Designing a minibinder for a bacterial HEPN AbiU2-like domain-containing protein

Target sequence: MKQIDFYIQETISQCEYAIYEYKQYKKSLKDHDIKMIFLHLHHFVLHSTSLDKMIFPHNNDFRKNIIKPIQERMSKKFKIIRKLRNHLEHFDERLDKYVKNYKGQAYFDCNLVTGAKGFPINNCLRALDGDNYIFYGEQFNIEEIYIELCNLLKILSTKNALYNIG

Starting binder sequence: QDDDSGFVFSKEELLKFFEKALEYEGVDEEDTEKAVEEIRKEIEKGASYREVARLIEEKQLKLIGDLNRYFIVTYP

The predicted pose of the binder on its target:
Amino acid sequence: MKQIDFYIQETISQCEYAIYEYKQYKKSLKDHDIKMIFLHLHHFVLHSTSLDKMIFPHNNDFRKNIIKPIQERMSKKFKIIRKLRNHLEHFDERLDKYVKNYKGQAYFDCNLVTGAKGFPINNCLRALDGDNYIFYGEQFNIEEIYIELCNLLKILSTKNALYNIG
Amino acid sequence: QDDDSGFVFSKEELLKFFEKALEYEGVDEEDTEKAVEEIRKEIEKGASYREVARLIEEKQLKLIGDLNRYFIVTYP
């Protein structure tokens, strides 16, 4: 078992977990269950950002040369997860900022939004508008992330494409 | 308008989200059924999508209190 194989196995697992959570989120939409919608979106984000952290580690000399072949196969569109990862990792600080600036205005968090033009996305902590997950005022297209995870899983499941040069 | 990014829900789907929200907030079954049926009757009378959404918001505020987590929010 080569050193990279440990990271390939974990990356596959995180992709599969995230894909499962996306499907459960879609099921929760059909079940009209807003709490479960946001639970599964949160889990989807956790697994997607865990994968990003493993493939694109901050300041890790040991891993950086091992993981390079996986990094080279990643779509550039995967960068959107990096912003989401930053918000998730600092959510407690984001909440502190919100609380500091709270003046008794209407509180918005974990809302399902319909007719979203005019929704004050800068004033919400978490919301969902179609396929756009709004997390601390930034929008993230969850379907685009899901597609990129499915593509990555396909690449990693065909090991010849990863290990063979040419 | 065909490129709008928001959800497109039927009036019946809005009502189902509303029913679930009341259940989660612990509104008893009798009050939940009454509120849902009142809105369903307005739908049968020809209430528009906006009218249904406004009624849902009004009843959520009355039965649960201030807008907070796990609500549908509709914009005109």

The site on this HEPN protein combines a helix-and-loop patch, target L29 to F38, with a stretch of loops and strands, target Y107 to G130. The first helix of the 76-residue binder lies on the patch, placing F17 against target H32, I34, I37 and L112. Binder Y70 to Y75 runs along target C110 to T114, joined to it by backbone hydrogen bonds.

All structures and outcomes here are computed rather than measured, with each substitution's effect inferred from a predicted interface. Every design modifies the baseline, meaning the best binder so far.

Problem: What does S5P, in the binder's N-terminal loop, do to the starting design?

Solution: Computed binding is about the same, so the baseline stays. Neither serine nor proline has a steady contact with the target. Elsewhere, binder K20 gains packing against target D33, while binder Y75 loses its backbone bond to target T114.

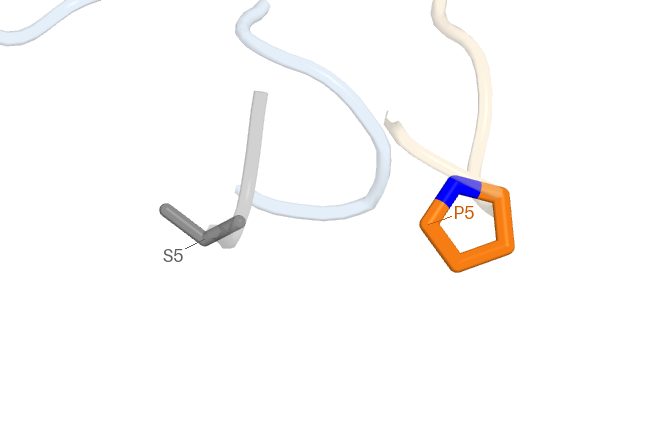
S5P with the old binder laid onto the new pose, the old side chain gray and the new one orange; target residues, blue in close-ups, are too distant to be drawn. Here and below, any dashes link polar atoms that lie close in one sampled model; the text counts only contacts that most of the models share.

Problem: K20R+R69E alters the first helix and the loop before the binder's strand. How does it fare?

Solution: It is a poorer predicted binder and is dropped. R20 gains a salt bridge to target D33 and a hydrogen bond to the backbone of target D31. However, E69 loses arginine's salt bridge with target D109 and its packing on target Y107. The pose shifts, and binder Y70 parts from target C110. Reversing the charge beside an aspartate is a plausible cause, though it is not tested alone.

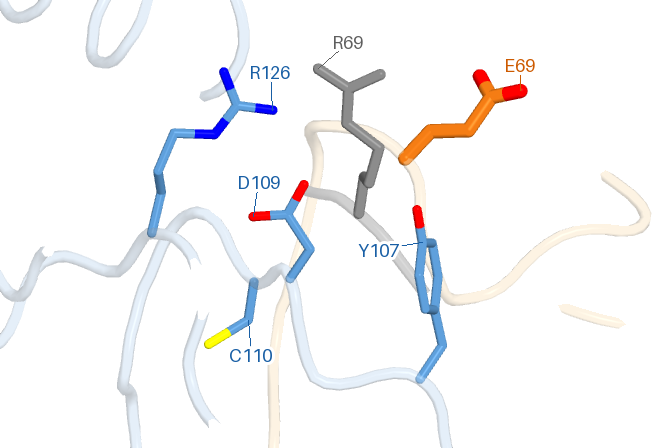
R69E with target Y107, D109, C110 and R126.

Problem: How does N68I, in that same loop, compare with the baseline?

Solution: The two are about level in silico, and N68 stays. Its backbone hydrogen bond to target N111 gives way to glancing contacts between isoleucine and target A106 to D109 and N111. The added hydrophobic surface apparently finds little to bury itself against.

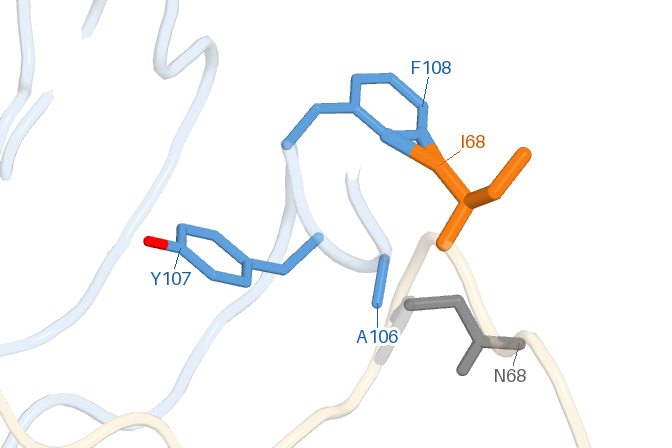
N68I beside target A106, Y107 and F108.

Problem: What follows from G6P+F9L in the N-terminal loop?

Solution: Computed binding goes down, and the pair is discarded. P6 only grazes target G130 and D131, L9 rests on target L112 as phenylalanine does, and binder Y75 loses its backbone bond to target T114. A stiffer loop or the missing aromatic ring could be responsible.

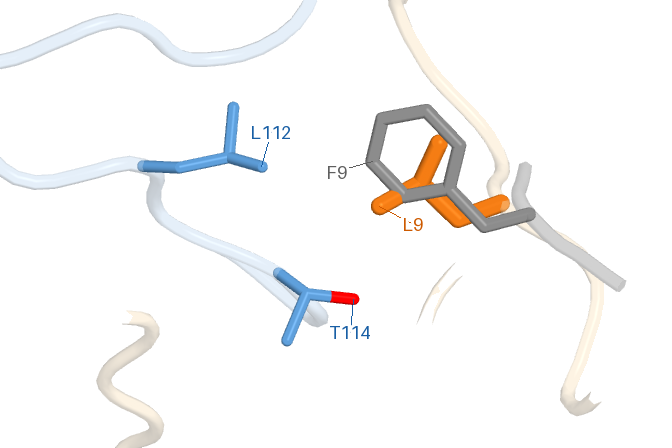
F9L with target L112 and T114.

Problem: F17Q+R69W puts an amide in the first helix and an indole before the strand. What is the effect?

Solution: The pair is predicted to weaken binding greatly and is rejected. No reliable pose emerges, so only the old contacts offer clues. Glutamine probably suits the hydrophobic target I34, I37 and L112 poorly, and tryptophan cannot make arginine's salt bridge to target D109.

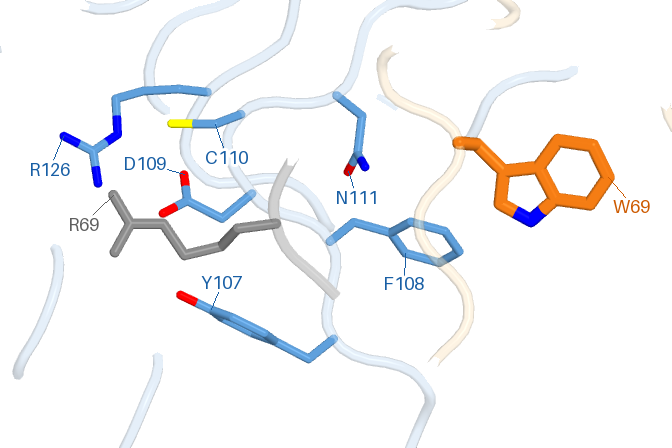
R69W laid onto the earlier pose, with target Y107 to N111 and R126.

Problem: How does G6S+F7R+F17I+T74V, spanning both terminal loops and the first helix, perform?

Solution: It underperforms in silico and is not kept. S6 and R7 make no lasting contact. I17 still meets target H32, I34 and L112 but no longer reaches I37, and V74 only brushes target T114, where threonine packs. Looser packing at either spot may explain the decline.

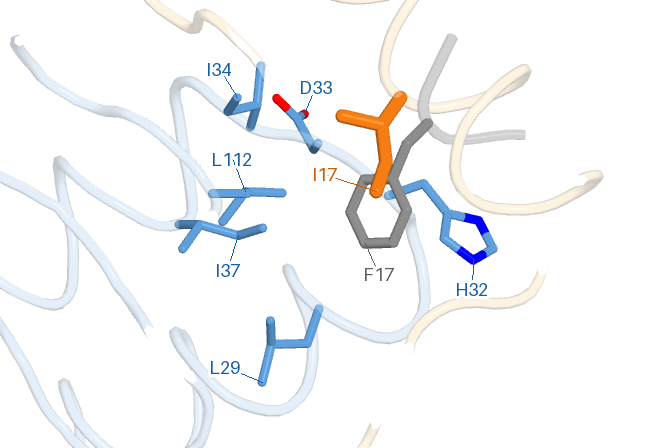
F17I among target H32, I34, I37 and L112.

Problem: What happens with F17T+V73M, in the first helix and the strand?

Solution: This is a poorer predicted binder, so the baseline holds. Its placement on the target is uncertain. Threonine offers much less hydrophobic surface than F17, and methionine may fit less neatly against target F108 and N111 than the compact, strand-favoring V73.

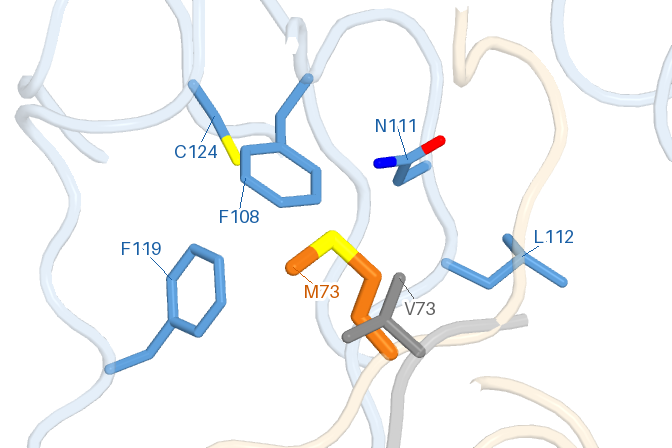
V73M with target F108, N111, L112, F119 and C124.

Problem: Both substitutions in E13M+Y24H lie in the first helix. What do they do?

Solution: Predicted binding hardly moves, and neither is adopted. Binder position 13 only skims target H32 with either side chain. H24 keeps tyrosine's hydrogen bond and packing with target D33 but loses the packing on target K35, which suggests that the K35 contact is dispensable.

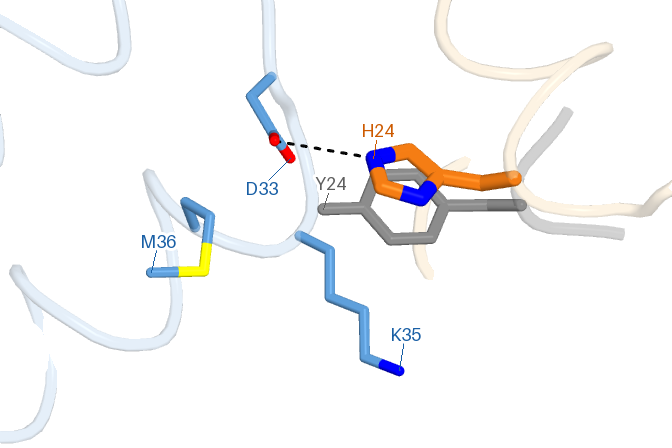
Y24H beside target D33, K35 and M36.

Problem: E13F+F71M changes the first helix and the start of the strand. How does it compare?

Solution: Computed binding falls, and the design is set aside. It has no dependable pose, and the old contacts explain little: E13 is at the fringe of target H32, and F71 bonds to target N111 and L112 through its backbone.

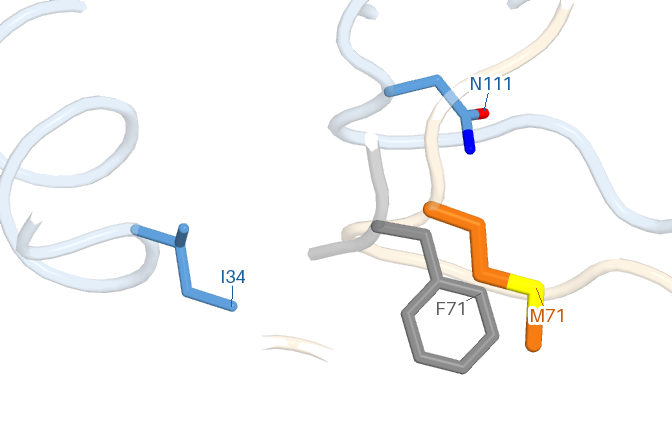
F71M with target I34 and N111.

Problem: What is the result of F7L+F9Y in the N-terminal loop?

Solution: It roughly ties in silico, leaving the baseline in place. L7, like phenylalanine, sits at the edge of target G115. Y9 preserves the packing on target L112, so the added hydroxyl seems tolerated.

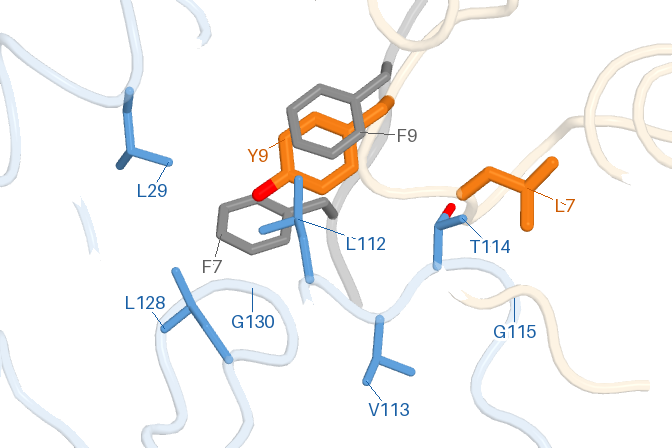
F7L and F9Y with target L29, L112, T114 and G115.

Problem: L67H+T74D alters the loops on either side of the strand. How does it fare?

Solution: It is a far better predicted binder and becomes the baseline. D74 forms a hydrogen bond with target T114, where threonine only packs, while H67 gives up leucine's faint contact with target Y107 and F108. Binder F9 and Y49 also settle against target T114, and binder K20 against target D33. A carboxylate is a good acceptor for a threonine partner, making D74 the likelier contributor, but neither substitution is tested alone.

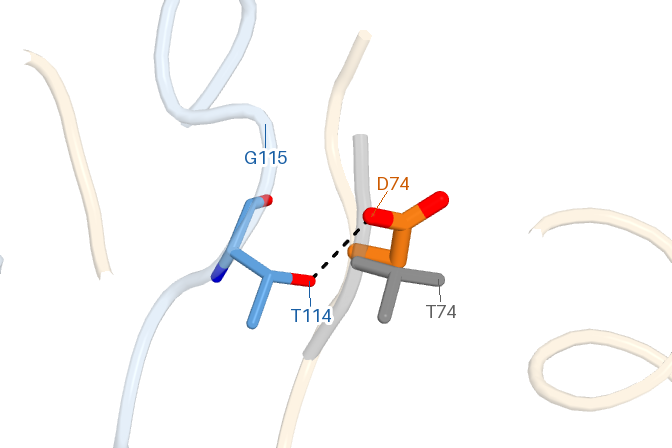
T74D beside target T114 and G115.

Problem: What does Y24N, in the first helix, do to this baseline?

Solution: Computed binding goes up, and N24 is carried forward. It keeps the hydrogen bond to target D33 without the ring's packing on target D33 and K35. The pose shifts: binder V8 pairs its backbone with target T114, binder F7 moves from target L29 and L112 to G115, and binder G6 loses a backbone bond to target D129. The shorter side chain may permit this rearrangement while preserving the polar contact.

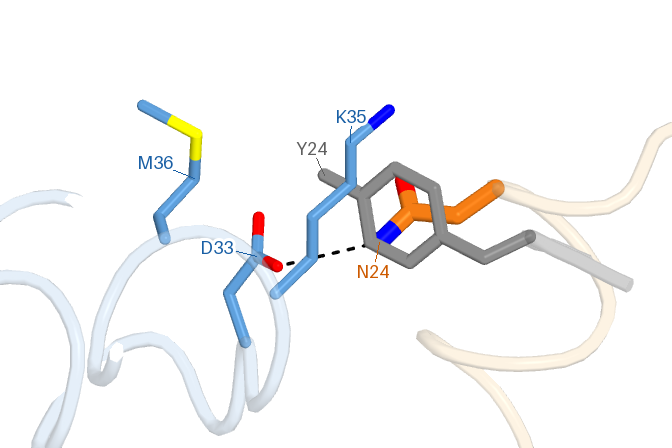
Y24N with target D33, K35 and M36.

Problem: R69Q removes a charge from the loop before the strand. What is the effect?

Solution: Predicted binding is essentially unchanged, and R69 remains. In the shifted pose, arginine leans on target F108 and has no salt bridge to target D109. Glutamine loses that packing but retains the backbone bond to target N111, so the charge appears unnecessary in this arrangement.

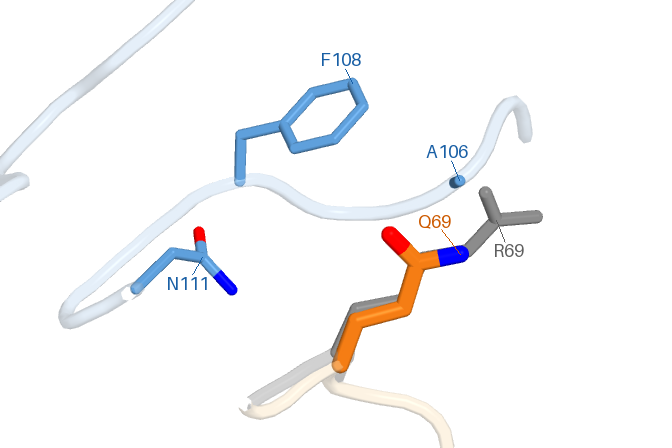
R69Q with target A106, F108 and N111.

Problem: How does F7R+F9Y+N68S+F71R, covering the N-terminal loop, the strand and the loop before it, perform?

Solution: It outperforms the baseline in silico and replaces it. R7 trades packing on target T114 and G115 for a hydrogen bond to T114, and Y9 stays on target L112 while losing target L29 and T114. S68 bonds to the backbone of target Y107, where asparagine bonds to that of target D109, and adds a backbone bond to target N111. R71 pairs its backbone with target L112 in place of phenylalanine's packing.

Other contacts adjust as well, with binder L14 reaching target T114 and binder Y49 losing its hydrogen bond there. Polar side chains may suit these target loops, but the gain belongs to the whole set.

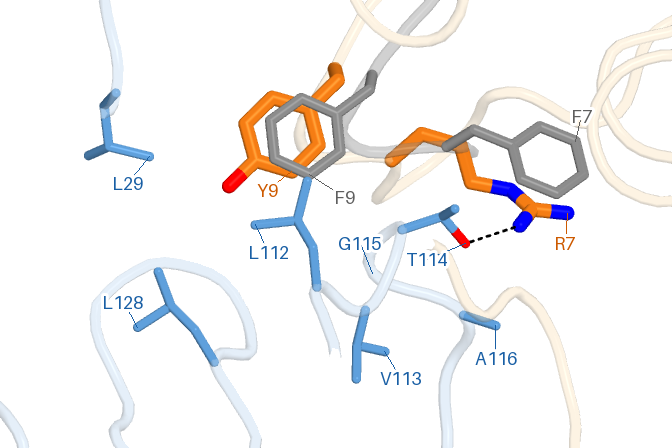
F7R and F9Y with target L29 and L112 to A116.

Problem: What follows from F17L+S68F+R69K+R71F, in the first helix and around the start of the strand?

Solution: Computed binding drops sharply, and none of these is kept. L17 touches the same target residues as F17, K69 retains the salt bridge that R69 again makes with target D109, and F71 keeps the backbone pairing with target L112. F68 adds packing on target A106 and F108. The clearest loss is distant, as binder V8 gives up its backbone bond and packing with target T114. The local contacts do not explain so large a fall.

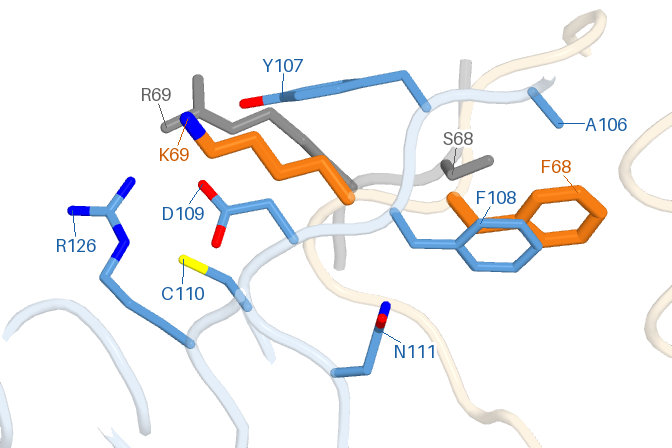
S68F and R69K with target A106 to N111 and R126.

Problem: L14F+F17V+Y70F+V73A changes the first helix, the strand and the residue just before it. How does it compare?

Solution: It is a much poorer predicted binder and is discarded. No trustworthy pose is available. In the baseline, F17 covers target H32, I34 and L112, and V73 covers target F108, N111 and F119, so smaller side chains could leave gaps. Extra bulk at position 14, beside target T114, or the loss of Y70's hydroxyl could also contribute.

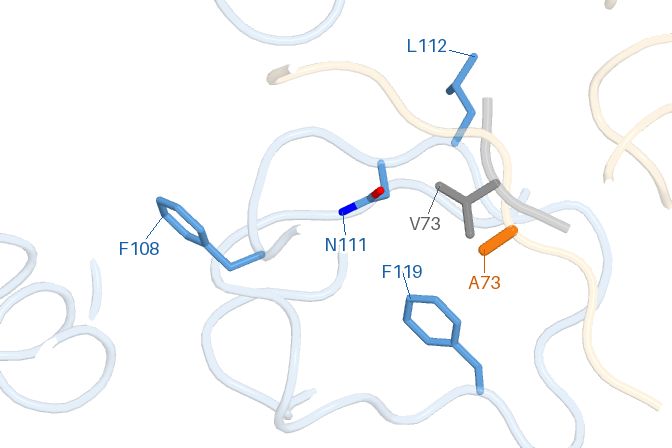
V73A with target F108, N111, L112 and F119.

Problem: N24D adds a negative charge to the first helix. What happens?

Solution: Computed binding holds about steady, and N24 stays. Aspartate loses the hydrogen bond to target D33 and puts a like charge beside it. It also gains a backbone bond to target K35, which forms a salt bridge with binder E25. These effects may cancel.

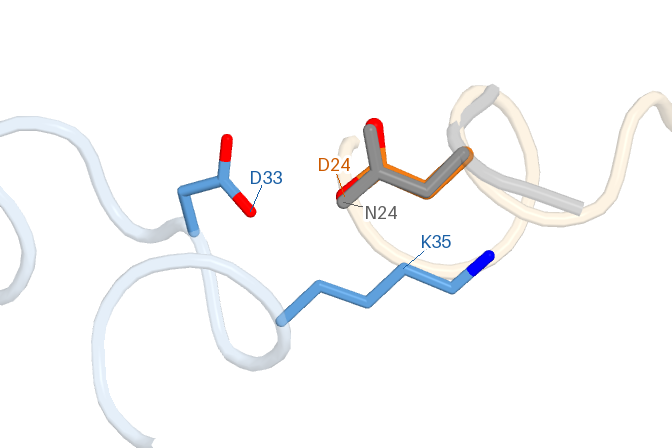
N24D beside target D33 and K35.

Problem: What does R7V+Y70W do, in the N-terminal loop and just before the strand?

Solution: It underperforms heavily in silico and is rejected. V7 cannot supply arginine's hydrogen bond to target T114, and neighboring binder V8 loses its backbone bond and packing there. W70 keeps tyrosine's contacts with target K35, F38 and C110 but loses I34. Either change could be costly, and gains elsewhere, such as binder F17 reaching target I37, evidently do not compensate.

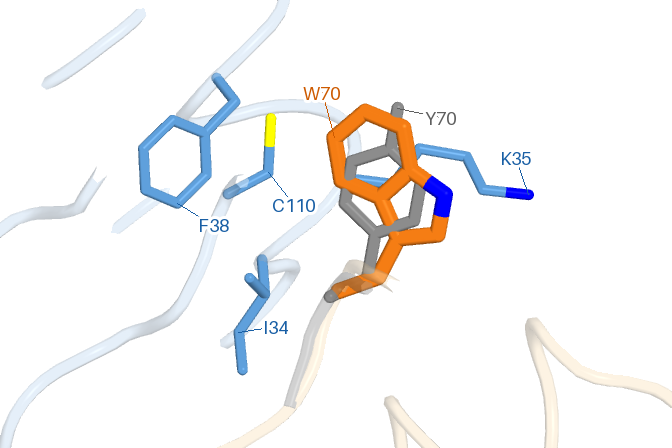
Y70W among target I34, K35, F38 and C110.

The best design overall is F7R+F9Y+Y24N+L67H+N68S+F71R+T74D, a far better predicted binder than the start, with a confidently modelled interface.

Final binder sequence: QDDDSGRVYSKEELLKFFEKALENEGVDEEDTEKAVEEIRKEIEKGASYREVARLIEEKQLKLIGDHSRYRIVDYP

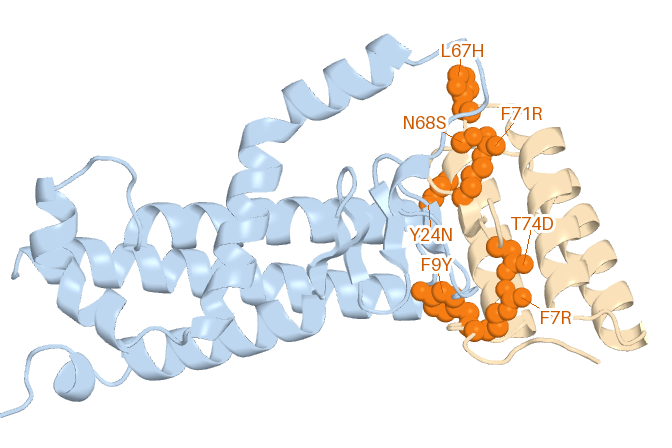
The whole final complex, with the target pale blue, the binder pale orange and side chains that differ from the start as orange spheres.

The predictions favor a binder that pairs its backbone with target C110, L112 and T114, here through Y70, R71 and V73. They also favor surrounding target T114, with hydrogen-bonding side chains at binder positions 7 and 74, the backbone of V8, and packing from L14 and Y49. Hydrophobic contact comes from aromatic binder residues at 9, 17 and 70, which together cover target I34, F38 and L112, and from a compact valine at 73 against target F108 and F119. At the edges, the favored side chains are small and polar: asparagine at binder position 24 facing target D33, and serine at 68 facing target Y107.

The predictions argue against shrinking binder F17, replacing binder Y70 or V73, placing an acid at binder position 69 near target D109, or pulling binder V8 away from target T114. Each of these appears only in designs with poorer computed binding, though always alongside other changes, so their individual costs remain inferences.